Scientist: The target is a SnoaL-like domain-containing protein from Pseudomonadota, and the site is a mostly helical surface with adjoining loops and a bit of strand. The binder is an antibody Fv, numbered sequentially along each chain.

Target: MDTDKLIELTRNYVTLSNDHNLPFIQPLFADDATYHSAYFGEYKGSAVIHAMMTSFFTRFPDVHWEVAEYRGIEDNGVEFAFVITGLDASSGERVIRQGIERIYFTPDDLIKHIEVLKPHN

Starting Fv: VH: QVQLVQSGAEVKKPGASVKVSCKASGYTFTHIVIHWVRQAPGQGLEWIGYIFPIKGDAYYNQKFKNRVTMTRDTSTSTAYMELSRLRSEDTAVYYCAREPFIITTSRRGMDIWGQGTTLTVSS VL: DIQMTQSPSSLSASVGDRVTITCKASQSLSQGGKNKLNWYQQKPGKAPKLLIYAASSLQSGVPSRFSGSGSGTDFTLTISPVQAEDFATYYCQQSVGYSYTFGAGTKLELK

Predicted starting complex, target first:
Amino acid sequence: MDTDKLIELTRNYVTLSNDHNLPFIQPLFADDATYHSAYFGEYKGSAVIHAMMTSFFTRFPDVHWEVAEYRGIEDNGVEFAFVITGLDASSGERVIRQGIERIYFTPDDLIKHIEVLKPHN
Amino acid sequence: QVQLVQSGAEVKKPGASVKVSCKASGYTFTHIVIHWVRQAPGQGLEWIGYIFPIKGDAYYNQKFKNRVTMTRDTSTSTAYMELSRLRSEDTAVYYCAREPFIITTSRRGMDIWGQGTTLTVSS
Amino acid sequence: DIQMTQSPSSLSASVGDRVTITCKASQSLSQGGKNKLNWYQQKPGKAPKLLIYAASSLQSGVPSRFSGSGSGTDFTLTISPVQAEDFATYYCQQSVGYSYTFGAGTKLELK
Repeated sequence: MDTDKLIELTRNYVTLSNDHNLPFIQPLFADDATYHSAYFGEYKGSAVIHAMMTSFFTRFPDVHWEVAEYRGIEDNGVEFAFVITGLDASSGERVIRQGIERIYFTPDDLIKHIEVLKPHN
Repeated sequence: QVQLVQSGAEVKKPGASVKVSCKASGYTFTHIVIHWVRQAPGQGLEWIGYIFPIKGDAYYNQKFKNRVTMTRDTSTSTAYMELSRLRSEDTAVYYCAREPFIITTSRRGMDIWGQGTTLTVSS
Repeated sequence: DIQMTQSPSSLSASVGDRVTITCKASQSLSQGGKNKLNWYQQKPGKAPKLLIYAASSLQSGVPSRFSGSGSGTDFTLTISPVQAEDFATYYCQQSVGYSYTFGAGTKLELK
């Protein structure tokens, strides 16, 4: 799969996430996709991932990801560092977090796996 | 050039079905939503639903849920809307329209529309 | 469903006038810090044409005499100055939820 295409698909996903567009995000996942987050745990299946994302946007109603650049990695993957900002509605405090995200794609351009990592010290 | 080209006019009797096609060109078909919208004579725009072509997931206006099916063929970049159990009030122009997502311009509403397909339902 | 109330249903104007069309939503259209409200123009026998997206962003190729404003539940399309080619029907449309809704339309006629 072309690395430039995978980066474009990843930019599309991040921008849809910043748009909070759950209906357009959901069909991007393979039915058996997995999501591993160092912050939130593990989720298996597109329906479970969608429910997690729904809860996340409810908790962080103005959340925004800032990404400077994307790079291709092995196994049809793309990696990017991010800075997330937003209001945590559960605490009333504004938060800033950094992380690294990796998105792996199927041959049919669907999201197969997402891994969210804490940054290295 | 980006365009959506729809199939030609249809005349149907009550109780029949119609299948309208919408062929896309000039962009990556699989990652852009296709909406279907209709307009009865002298009336406003009515949203029927949309299909996301990559997996074929569709959402329908509840009004049409039991009578409409949206499909696509990714090999021909063509979207389809089938409406069954036709009634005289289904007489309308049926449009397909895309709602793009482009990194440089963000989401933009329904920016490109097909030319419309006239359906007449009469006995 | 989010209901969209458009007013007026019709109005008359002369070339050179300033025209204002309003659209009111039954609930907030703000999502992710953006107002999910679009405006379309439709001339008889033609497909609709996108004018404004995200409440205030002008679509490429649309003249700057068209502008959108508003937030939350109350939105406005302004045409100033009205030109001869602007006589048409205008629709607002929301894209917040899983269902999309158009306003009933506002017909702009030559006085």

How do they meet?

Colleague: All structures and binding changes here are computed predictions, unconfirmed by measurement. VH V33, Y50 and E99 gather around target F24, while VH F52 covers target P27 and L28, and VL Y98 rests on target P23. Salt bridges join VH K55 to target D31, and VH R107, VL K34 and VL K36 to target D19.

Scientist: What does VL G97P do in CDR-L3?

Colleague: It is predicted to impair binding. The glycine only grazes target P23, yet with proline the Fv has no reliable placement. Proline restricts the backbone, so it may distort the loop.

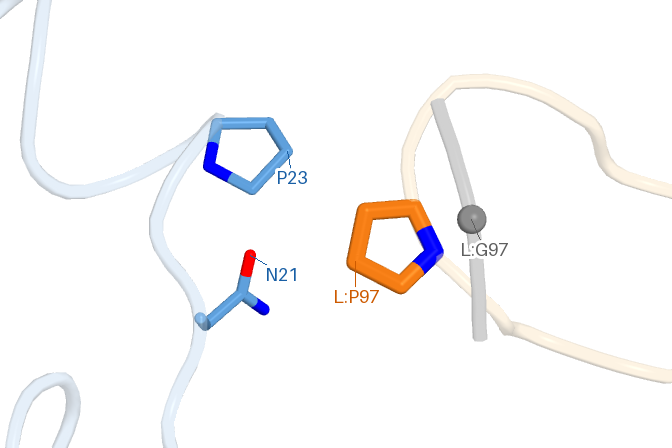
VL G97P, with the old residue in gray, the new in orange, and target N21 and P23 in blue. Here and below, any dashes link polar atoms that lie close in one sampled model; only those that persist from model to model count as bonds in the text.

Scientist: And VH I103S, in CDR-H3?

Colleague: That variant scores far above the start and becomes the current lead. Isoleucine lies against target E8 and R11, whereas serine just brushes target R11 and T15. A small polar group plausibly suits these charged neighbors better than a hydrophobic one. The contacts alone don't explain the gain, since the VH Y59 hydrogen bond to target Q26 and the VL K34 salt bridge both disappear.

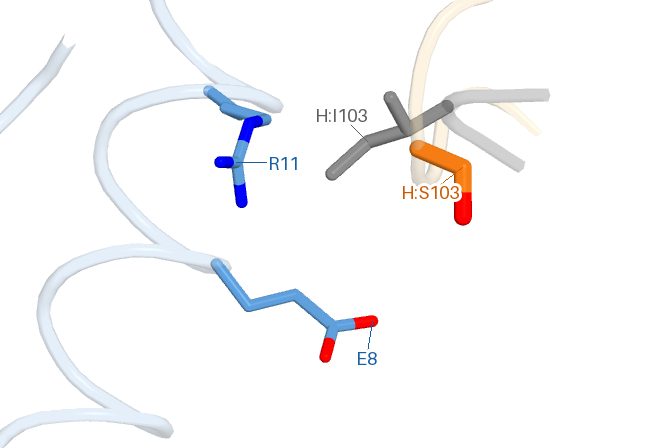
VH I103S beside target E8 and R11.

Scientist: How does VH V33L fare in CDR-H1?

Colleague: It underperforms the current lead badly in silico. Valine sits against target F24, and leucine leaves the docking uncertain. Both are hydrophobic, so the trouble may be leucine's longer reach.

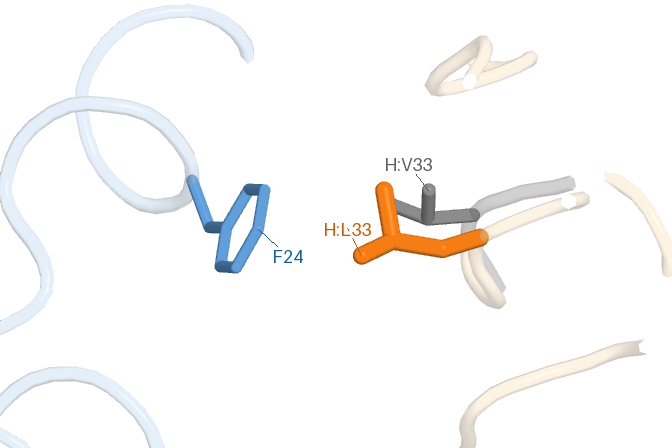
VH V33L with target F24.

Scientist: What about an aromatic there, VH V33W?

Colleague: It scores far below the current lead. No dependable arrangement emerges to replace valine's contact with target F24. Both larger residues fare poorly, which suggests a tight space.

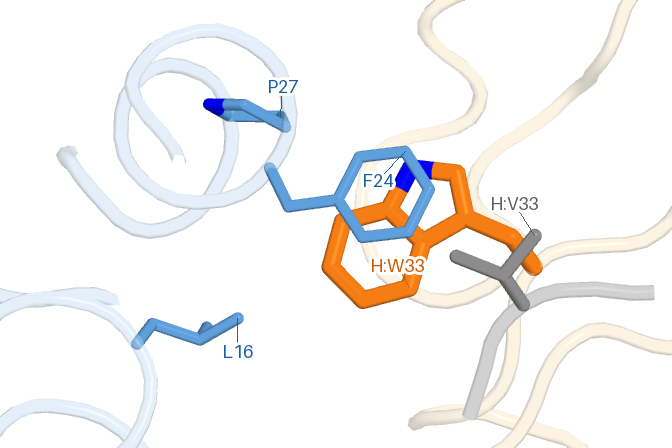
VH V33W with target L16, F24 and P27.

Scientist: What happens with VL Y100T in CDR-L3?

Colleague: Predicted binding is impaired. Tyrosine skims target F24, threonine makes no lasting contact, and VH F52 comes away from target L28. The ring may help support neighboring interface residues.

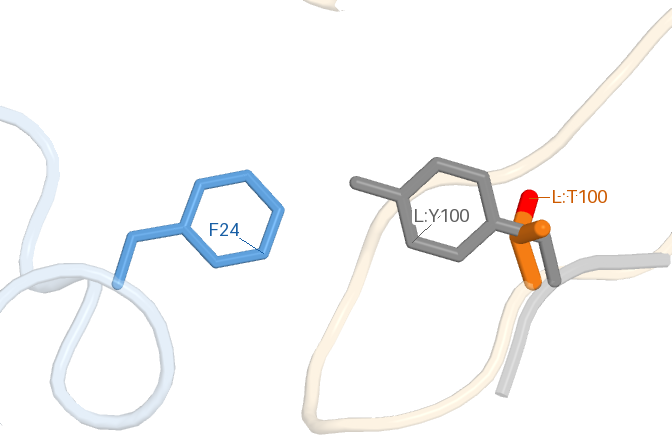
VL Y100T near target F24.

Scientist: And VL G97A?

Colleague: This swap is predicted to impair binding severely. In place of glycine's faint contact with target P23, there is no trustworthy model of the complex. With just a methyl added, that suggests either very little room or a backbone shape requiring glycine.

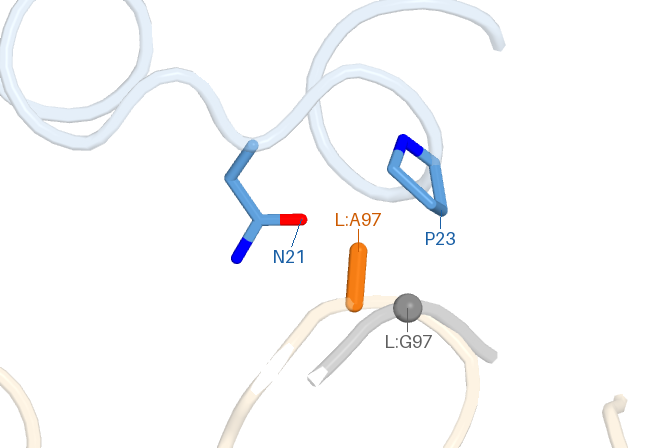
VL G97A near target N21 and P23.

Scientist: How does VH F101Q compare, in CDR-H3?

Colleague: It scores below the current lead. Glutamine keeps phenylalanine's contacts with target L16 and F24, though VH D57 loses touch with target P27. A polar amide is probably a poorer partner for those hydrophobic side chains.

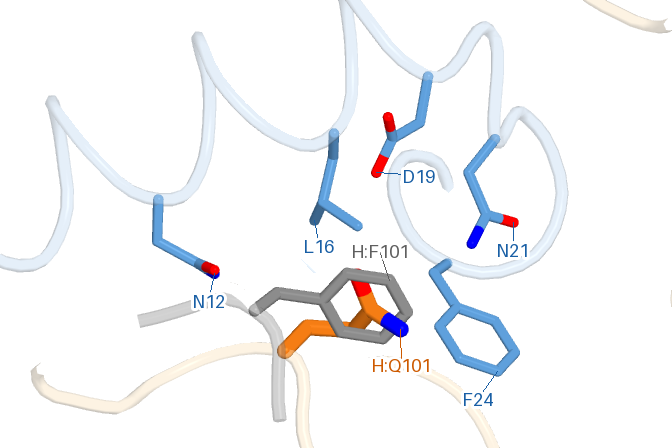
VH F101Q among target N12, L16, D19, N21 and F24.

Scientist: What about VL Y98S in CDR-L3?

Colleague: In silico, it underperforms by a wide margin. Tyrosine lies against target P23, and with serine the binding geometry is unresolved. Aromatic rings pair well with proline, and serine likely cannot replace that surface.

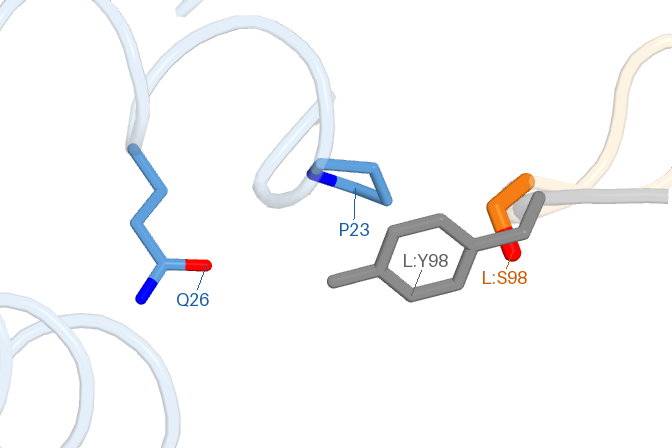
VL Y98S with target P23 and Q26.

Scientist: What does VH D57I do in CDR-H2?

Colleague: It is predicted to improve binding greatly, so the current lead now carries VH I103S/D57I. Both residues contact target P27, but isoleucine presumably covers that nonpolar ring without the cost of burying a charge. VH Y59 regains its hydrogen bond to target Q26, and VH F101 reaches target P27 and L28. Meanwhile VH H31, Y50 and F52 lose their contacts with target L9, F24 and L28, respectively.

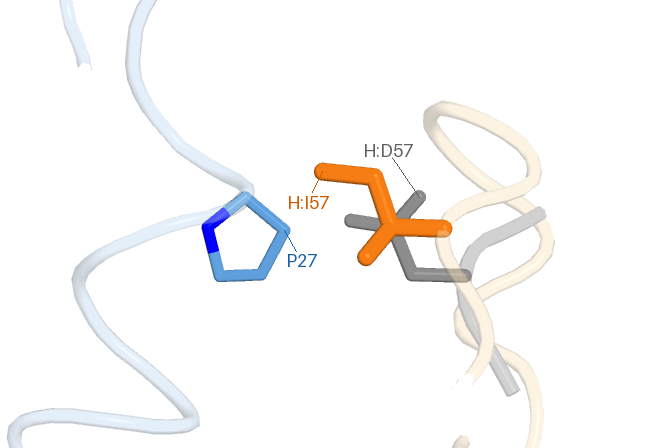
VH D57I beside target P27.

Scientist: And VL G97D on that background?

Colleague: It scores far below the current lead. Glycine still only brushes target P23, while the aspartate variant cannot be placed with confidence. Crowding or backbone strain could explain this too.

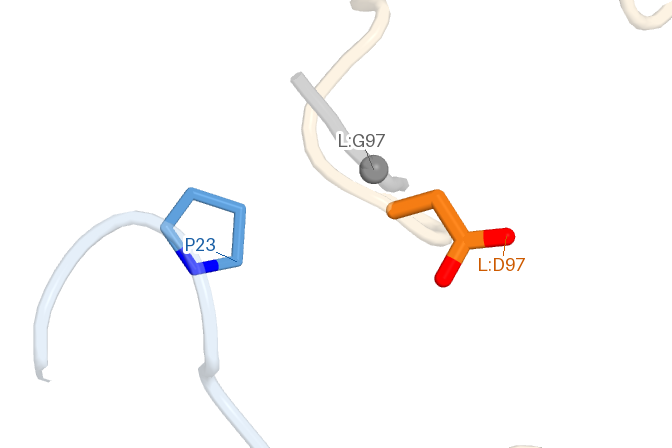
VL G97D with target P23.

Scientist: How about VH P100Y in CDR-H3?

Colleague: A large impairment of binding is predicted. Proline lightly touches target F24, while tyrosine finds no stable partner, and the Fv shifts. VH H31 and Y50 recover their contacts, but VH F101 loses target F24, P27 and L28. Proline may hold the loop so that its neighbor reaches that patch.

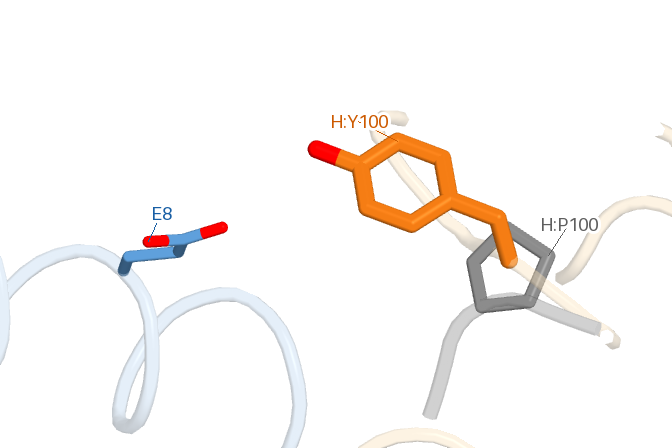
VH P100Y with target E8, the old binder laid onto the new pose.

Scientist: What comes of VH E99M, in the same loop?

Colleague: It heavily underperforms the current lead in silico. Glutamate rests against target F24, and methionine yields no convincing bound structure. That contact doesn't explain the loss, since methionine usually suits an aromatic neighbor. Perhaps the carboxylate helps organize the loop.

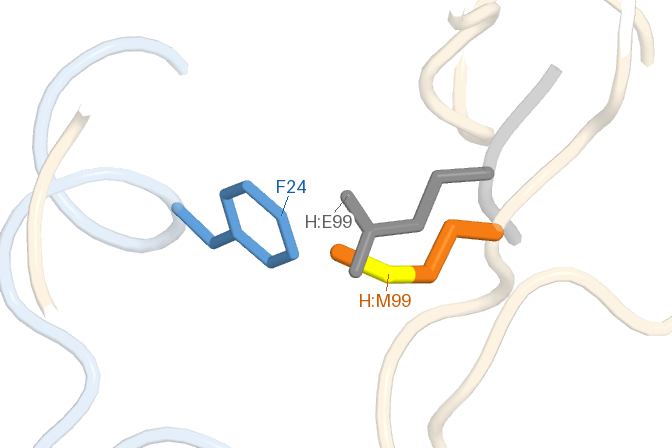
VH E99M beside target F24.

Scientist: And a positive charge, VL G97K?

Colleague: That scores far below the current lead. Glycine's slight contact with target P23 again gives way to an uncertain complex. Rigid, small, acidic and basic replacements all lose, pointing to space or backbone shape more than charge.

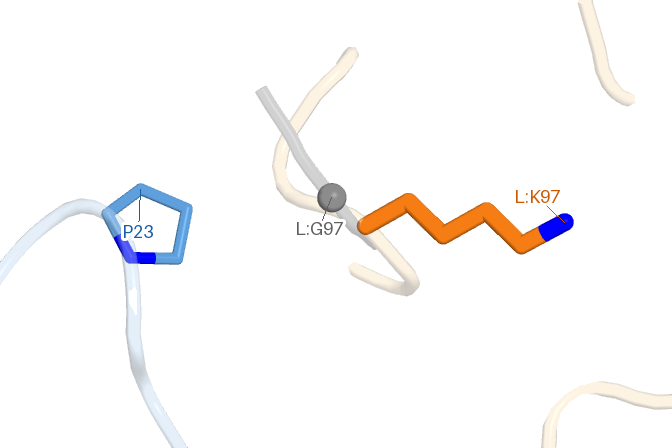
VL G97K near target P23.

Scientist: What does VH F101L do?

Colleague: It outperforms the current lead in silico and is kept. Leucine retains phenylalanine's contacts with target F24, P27 and L28 and adds a backbone hydrogen bond to target N12. VH I54, I102 and T104 gain contacts with target P27, L28 and E8, respectively, while VH R107 loses target N21 and F24. Taken with glutamine's result, this suggests the position favors hydrophobic character, with a smaller side chain letting the loop settle.

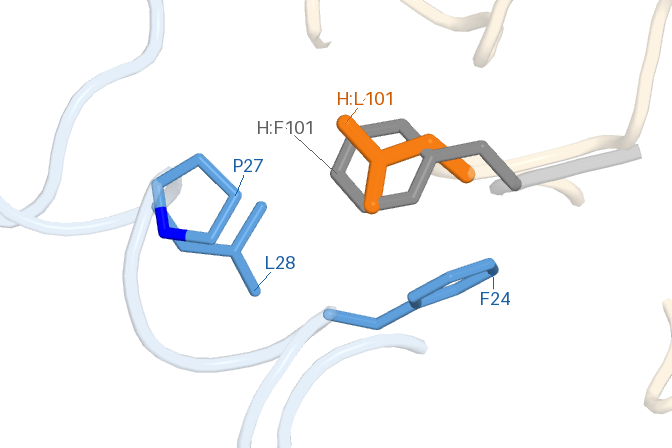
VH F101L with target F24, P27 and L28.

Scientist: Which design is best overall?

Colleague: The one carrying VH D57I/F101L/I103S, with VL unchanged. Its predicted binding is far better than the start's, and its interface is modelled with confidence.

Final Fv: VH: QVQLVQSGAEVKKPGASVKVSCKASGYTFTHIVIHWVRQAPGQGLEWIGYIFPIKGIAYYNQKFKNRVTMTRDTSTSTAYMELSRLRSEDTAVYYCAREPLISTTSRRGMDIWGQGTTLTVSS VL: DIQMTQSPSSLSASVGDRVTITCKASQSLSQGGKNKLNWYQQKPGKAPKLLIYAASSLQSGVPSRFSGSGSGTDFTLTISPVQAEDFATYYCQQSVGYSYTFGAGTKLELK

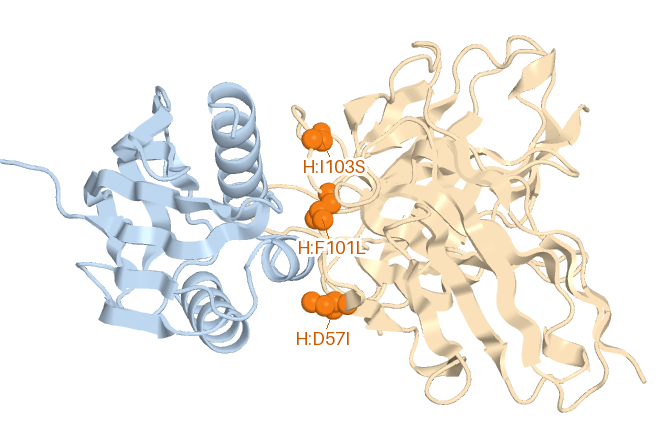
The whole final complex, with the target pale blue, the binder pale orange and side chains that differ from the start as orange spheres.

Scientist: So what does this target want from a binder?

Colleague: The predictions favor closely fitted, largely nonpolar cover for target P23, F24, P27 and L28. That means aliphatic side chains at VH 57 and 101, compact valine at VH 33 and tyrosine at VL 98. At VH 103 they favor small, polar serine, whose backbone hydrogen bonds to target N12 in the final model.

VH F52 also covers the nonpolar patch, and polar links surround it: VH K55 to target D31, VH Y59 to target Q26, and VL K34 and K36 to target D19. No swap tests those positions.

The predictions also favor keeping VL G97, VL Y100, VH E99 and VH P100, which may shape the loops even where contact is light. They argue against extra bulk at VH 33, a charged aspartate at VH 57 and a polar amide at VH 101.